# Designing an antibody Fv against peptide deformylase

## Sequences and site

Target, a gammaproteobacterial peptide deformylase: MPVIWFKTRNGVGIAAPQVYISKRVIIVASRPNPRYPDAPEMNAVVMVNPEILEFSSETCLGEEGCLSVPDERGQVERAEMVKVKYLTLQGEAVETIFHGFPARIVQHEVDHLNGILFVERIS

Starting antibody Fv: VH: EVKLEESGGGLVQPGGSMKLSCAASGFSISKRALDWVRQSPEKGLEWVAEIRPKSQNFAIHYAESVKGRFTVSRDDSKSSVYLQMNSLRAEDTGIYYCSGFSLLYWGQGTLVTVSA VL: QVVLTQSPGIMSASPGEKVTITCSASSSVSYMYWFQQKPGTSPKLWIYSTSNLASGVPARFRGSGSGTSYSLTISRMEAEDAATYYCQQNDDYPYTFGGGTKLEIK

The site lay mainly on the target's strands, around Leu53 to Phe55, Met81 to Lys83 and Val94 to His99, where nonpolar side chains sat among charged ones. No experimental data stand behind the structures or binding outcomes below; all are predictions.

Antibody positions are labelled heavy or light and numbered sequentially along each chain, and unlabelled residues belong to the target. Each variant was made from, and compared with, the best design so far, called the working design.

## The heavy-chain loops and CDR-L1

As for heavy R52K/F101Y with light S30K, the binder was predicted to bind far worse. Heavy Arg52 had formed a salt bridge with Glu95, heavy Phe101 had nestled among Glu54 to Ser56, Met81, Val82 and Ile97, and light Ser30 had touched Val94. The variant could not be placed reliably on the target, so its contacts offered no explanation.

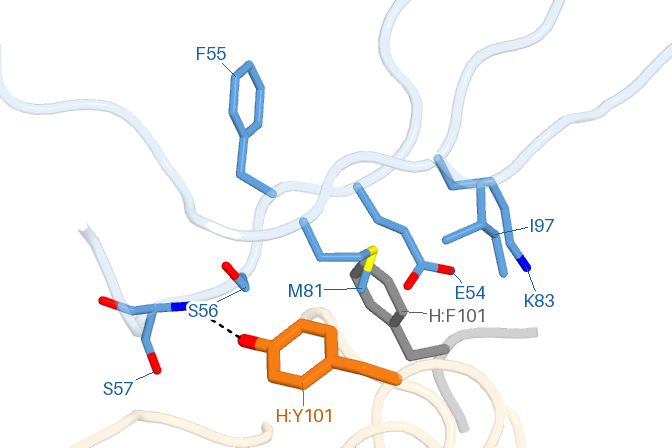
Heavy F101Y near Glu54, Phe55, Met81 and Ile97, with the old side chain gray, the new one orange and target residues blue. Here and below, any dashes link polar atoms that lie close in one sampled model; only those that persist from model to model count as bonds in the text.

With heavy K31R/R52K and light Y31F, predicted binding fell far short of the working design. Heavy Lys31 had only grazed the target, while light Tyr31 had hydrogen-bonded to Tyr86 through a hydroxyl that phenylalanine lacks. Again there was no dependable pose. Both variants carried heavy R52K, making it a suspect.

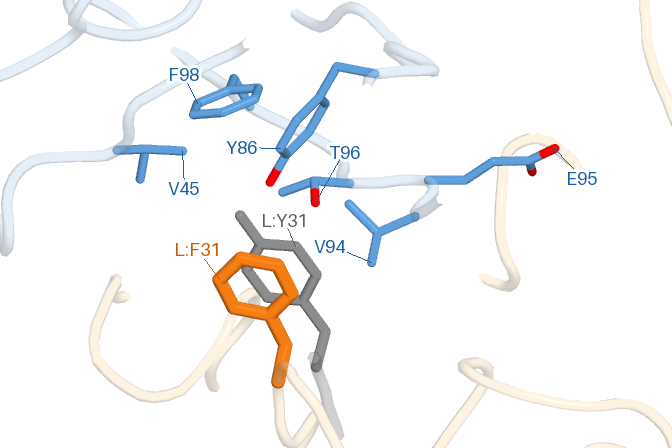
Light Y31F near Tyr86, Val94 and Thr96.

## Around the Val94 to His99 strand

The heavy S30T/R32T, light Y48S variant showed improved predicted binding and became the working design. Light Tyr48, a framework residue, had lain against Ile97, Phe98 and His99; serine instead hydrogen-bonded to His99 and the Ile97 backbone. Heavy Thr32 replaced arginine's salt bridge to Glu54 with a hydrogen bond and gave up the bonds to Phe55 and Ser57. Heavy position 30 made no lasting contact either way. Shorter side chains may have let the surfaces close, as heavy Ser102 now reached Lys83 and Ile97.

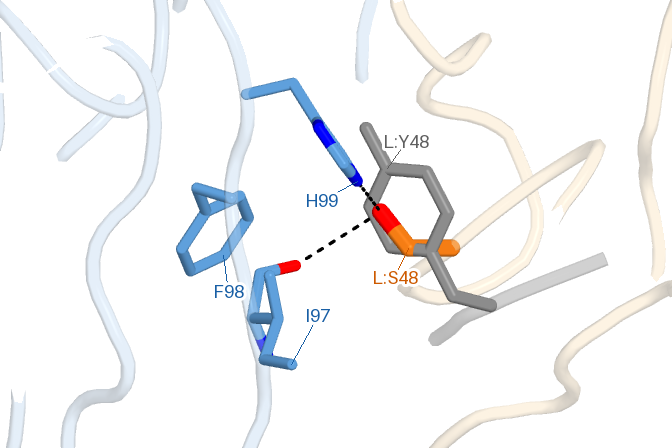
Light Y48S beside Ile97, Phe98 and His99.

With heavy L104Y and light Y31H/L53M, the binder ended up binding better in the model, and these mutations were carried forward too. Heavy Tyr104 extended leucine's packing on Met81 to His99. Light His31 gave up tyrosine's bond to Tyr86 but hydrogen-bonded to Thr96 and the Glu95 backbone, suggesting that a compact polar ring suited this strand. Light Met53 remained peripheral.

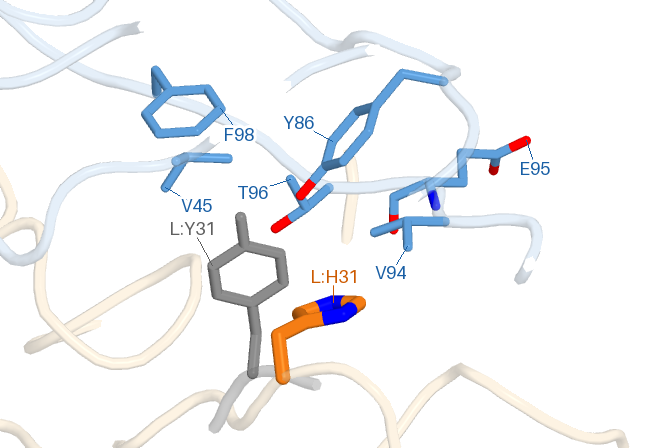
Light Y31H near Tyr86, Glu95 and Thr96.

The heavy R52K/Y104Q, light S48E variant's computed binding badly underperformed the working design. Heavy Lys52 lost the Glu95 salt bridge yet stayed near the like-charged Lys83, apparently keeping arginine's cost without its benefit. Heavy Gln104 lost the ring's packing on Met81 and His99, and light Glu48 still bonded to His99 but let go of Ile97.

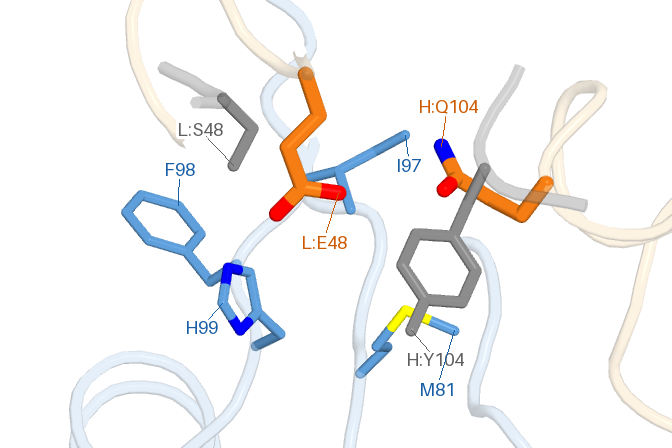
Light S48E and heavy Y104Q near Met81, Ile97 and His99.

The light H31A/S55R variant showed reduced predicted binding. Alanine could not supply light His31's hydrogen bonds to Glu95 and Thr96, and made no stable contact. Light position 55 only skimmed the target before and after, so losing the histidine was the likelier cause.

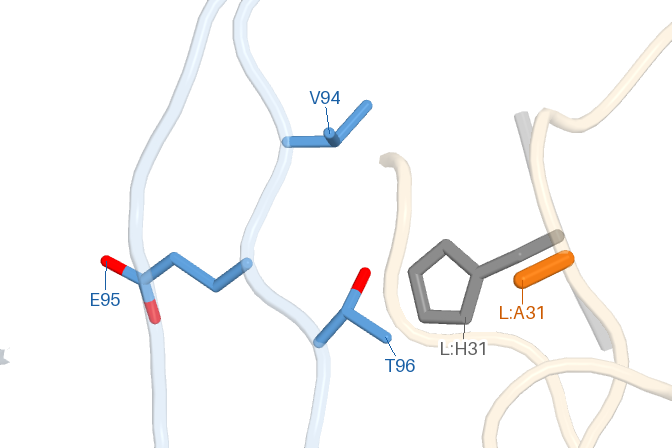
Light H31A near Val94, Glu95 and Thr96.

As for light S48P/S49T/S51H, the binder was expected to bind much worse. Light Pro48 still touched Ile97 but, lacking a hydroxyl, lost serine's bonds to it and His99. Light Thr49 shifted from Phe98 to Ile97 while staying on Thr96, and light His51 kept contact with Met42 and Asn43. Light Asn52 also slipped off Phe98 and Pro102, suggesting a disturbed CDR-L2.

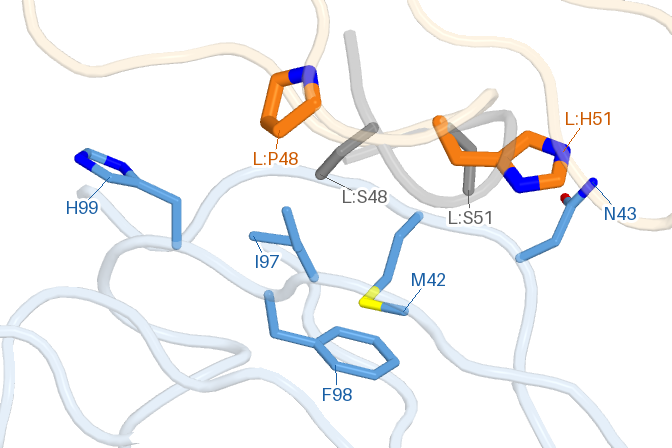
Light S51H and S48P near Met42, Asn43, Ile97 and His99.

## CDR-H3 and the surface around Met81

Predicted binding of heavy R52D/F101T lagged far behind the working design. A negative charge at heavy position 52 might have paired with Lys83, but the short aspartate found no steady partner, and the Glu95 bridge was gone. Heavy Thr101 reached only Glu54 and Met81, leaving much of phenylalanine's footprint uncovered.

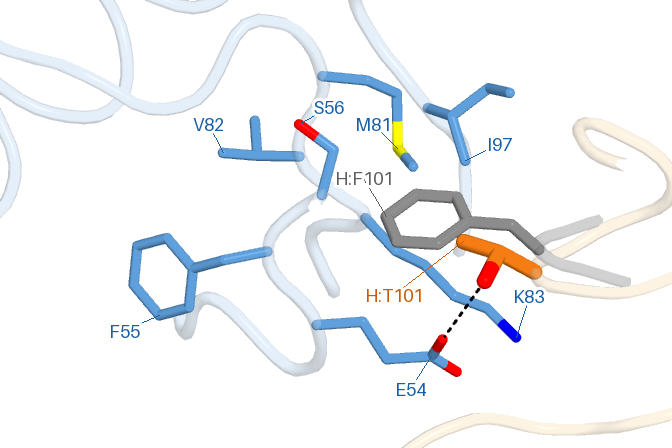
Heavy F101T near Glu54, Phe55, Met81, Val82 and Ile97.

The heavy R52K/Y104M/Y105M variant showed sharply reduced binding in the prediction. Heavy Lys52 again sat near Lys83 without bridging to Glu95. Heavy Met104 kept Met81 but exchanged His99 for Ile97, and heavy Met105 lost tyrosine's hydrogen bond to Glu58. Light Ser48 also came away from Ile97.

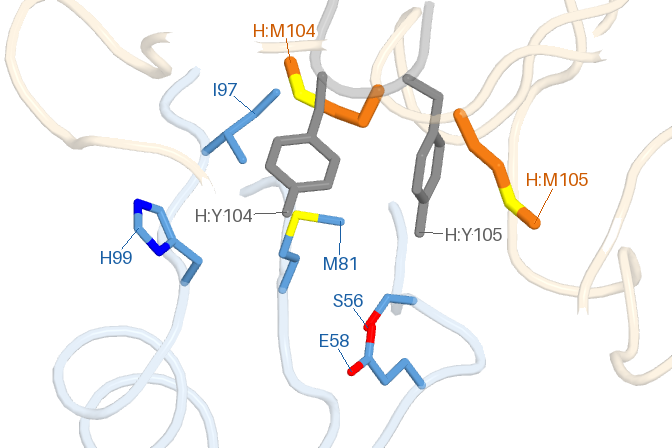
Heavy Y104M and Y105M near Glu58, Met81, Ile97 and His99.

With heavy G26V/S102R and light Y33L, the binder ended up with far weaker modelled binding. Heavy Arg102 kept serine's contact with Ile97 and gained a salt bridge to Glu95, but pressed another positive charge against Lys83. Light Leu33 lost tyrosine's packing on Ile97, and heavy Val26 lost glycine's faint contact with Ser57. The new bridge evidently did not offset the other changes.

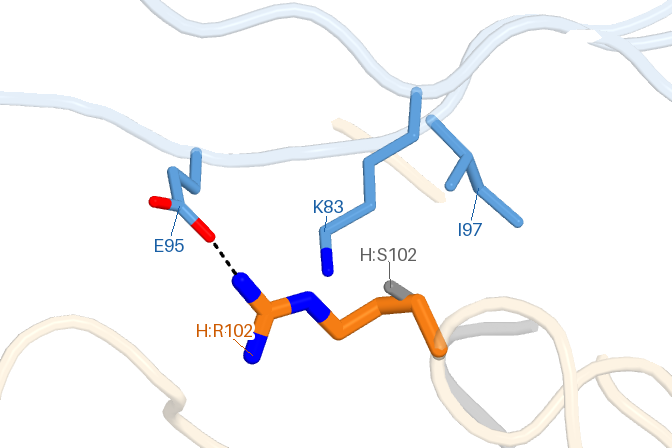
Heavy S102R near Lys83, Glu95 and Ile97.

## The light-chain contacts with Thr96 and Ile97

The heavy G26L, light S48W variant was predicted to underperform the working design by a wide margin. Light Trp48 lay on Ile97 to His99, as the original tyrosine had, without serine's hydrogen bonds. Heavy Phe101 and light Leu45 both lost Ile97, as though the large ring propped the interface open. Heavy Leu26 made no lasting contact, although replacing glycine may have strained its loop.

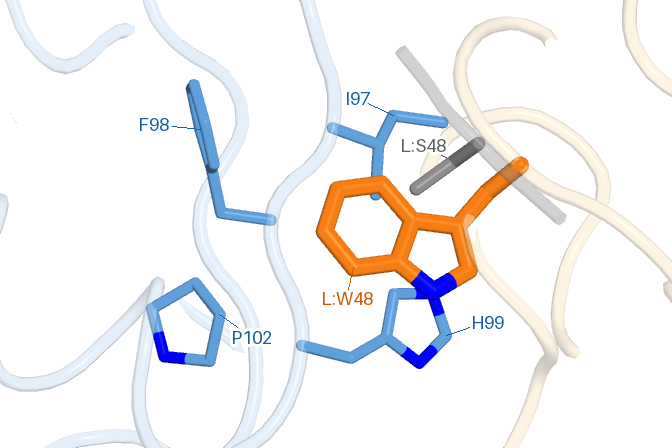
Light S48W beside Ile97, Phe98 and His99.

The light S30T/Y33F variant showed improved computed binding and became the working design. Light Thr30, with its extra methyl group, packed against Glu92 and Val94, which serine had only brushed. Light Phe33 kept an aromatic ring but moved from Ile97 to Thr96. Better packing may have outweighed the hydrogen bonds lost elsewhere, to Glu54, Glu58 and the Ile97 backbone.

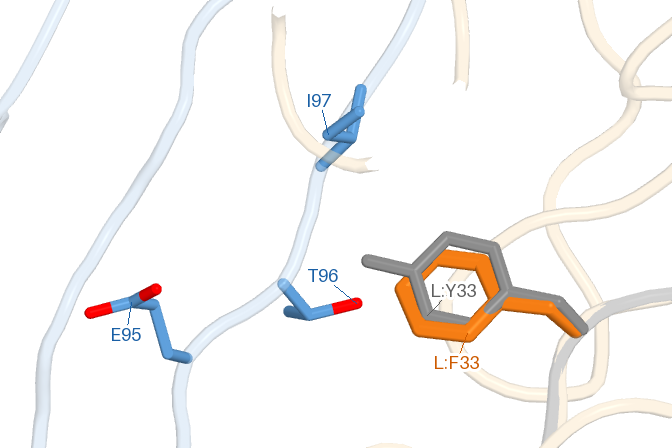
Light Y33F near Glu95, Thr96 and Ile97.

## The heavy-chain contacts with Glu54

As for heavy T32R/F101D, the binder was predicted to bind far worse. Heavy Asp101 lost most of phenylalanine's packing and set a negative charge beside Glu54, a probable repulsion. Heavy Arg32 regained its bond to the Phe55 backbone, but lost threonine's bond to Glu54 without restoring the original salt bridge.

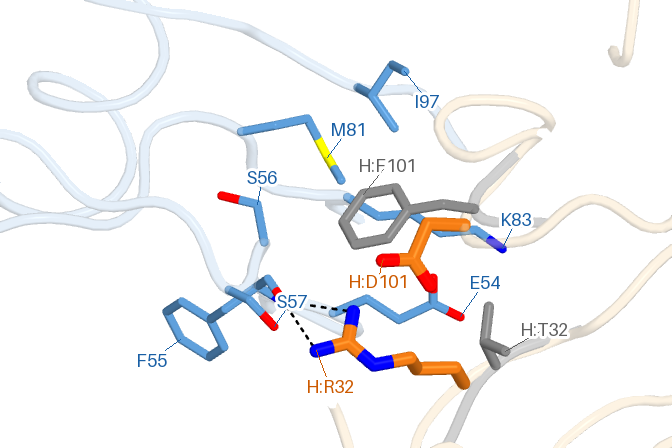
Heavy F101D and T32R near Glu54, Phe55 and Met81.

The heavy F101N, light M53R variant's expected binding fell below the working design. Heavy Asn101 hydrogen-bonded to Glu54 and touched Met81 but gave up phenylalanine's other contacts, while light Arg53 stayed at the rim. The drop was milder than in the aspartate variant, plausibly because asparagine is uncharged, though the accompanying mutations differed.

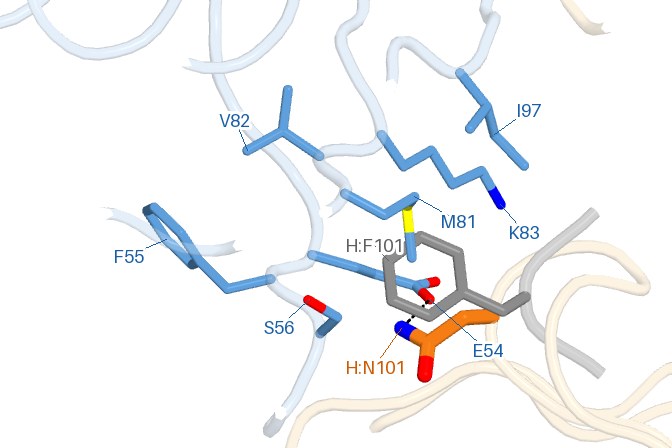
Heavy F101N near Glu54, Phe55, Met81 and Ile97.

## The assembled interface

The best design carried heavy S30T/R32T/L104Y and light S30T/Y31H/Y33F/Y48S/L53M. It was predicted to bind far better than the start, with a confidently modelled interface.

Its sequence: VH: EVKLEESGGGLVQPGGSMKLSCAASGFSITKTALDWVRQSPEKGLEWVAEIRPKSQNFAIHYAESVKGRFTVSRDDSKSSVYLQMNSLRAEDTGIYYCSGFSLYYWGQGTLVTVSA VL: QVVLTQSPGIMSASPGEKVTITCSASSSVTHMFWFQQKPGTSPKLWISSTSNMASGVPARFRGSGSGTSYSLTISRMEAEDAATYYCQQNDDYPYTFGGGTKLEIK

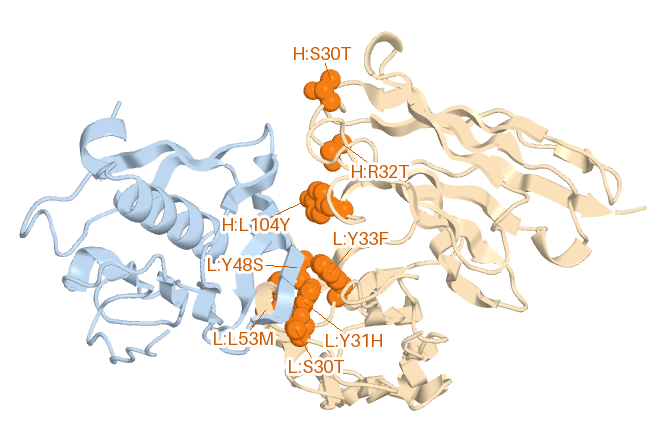
The final complex, with the target pale blue, the binder pale orange and side chains that differ from the start as orange spheres.

## What the predictions favor

No mutation was tested alone, so these preferences are inferences. On the heavy chain, the predictions favored Phe101 covering the surface around Phe55, Met81 and Ile97, and Arg52 bridging to Glu95; every variant replacing either fared worse. Heavy Tyr104 supplied a ring against Met81 and His99, while small polar side chains suited heavy 32, beside Glu54, and heavy 102, beside Ile97.

On the light chain, they favored a close fit along the strand: Thr30 on Val94, His31 bonding to Thr96, Phe33 packing on Thr96, and a small hydroxyl-bearing Ser48 at Ile97 and His99. They argued against bulk, charge or proline at light 48, small or polar replacements for heavy Phe101, negative charge beside Glu54, and added positive charge beside Lys83.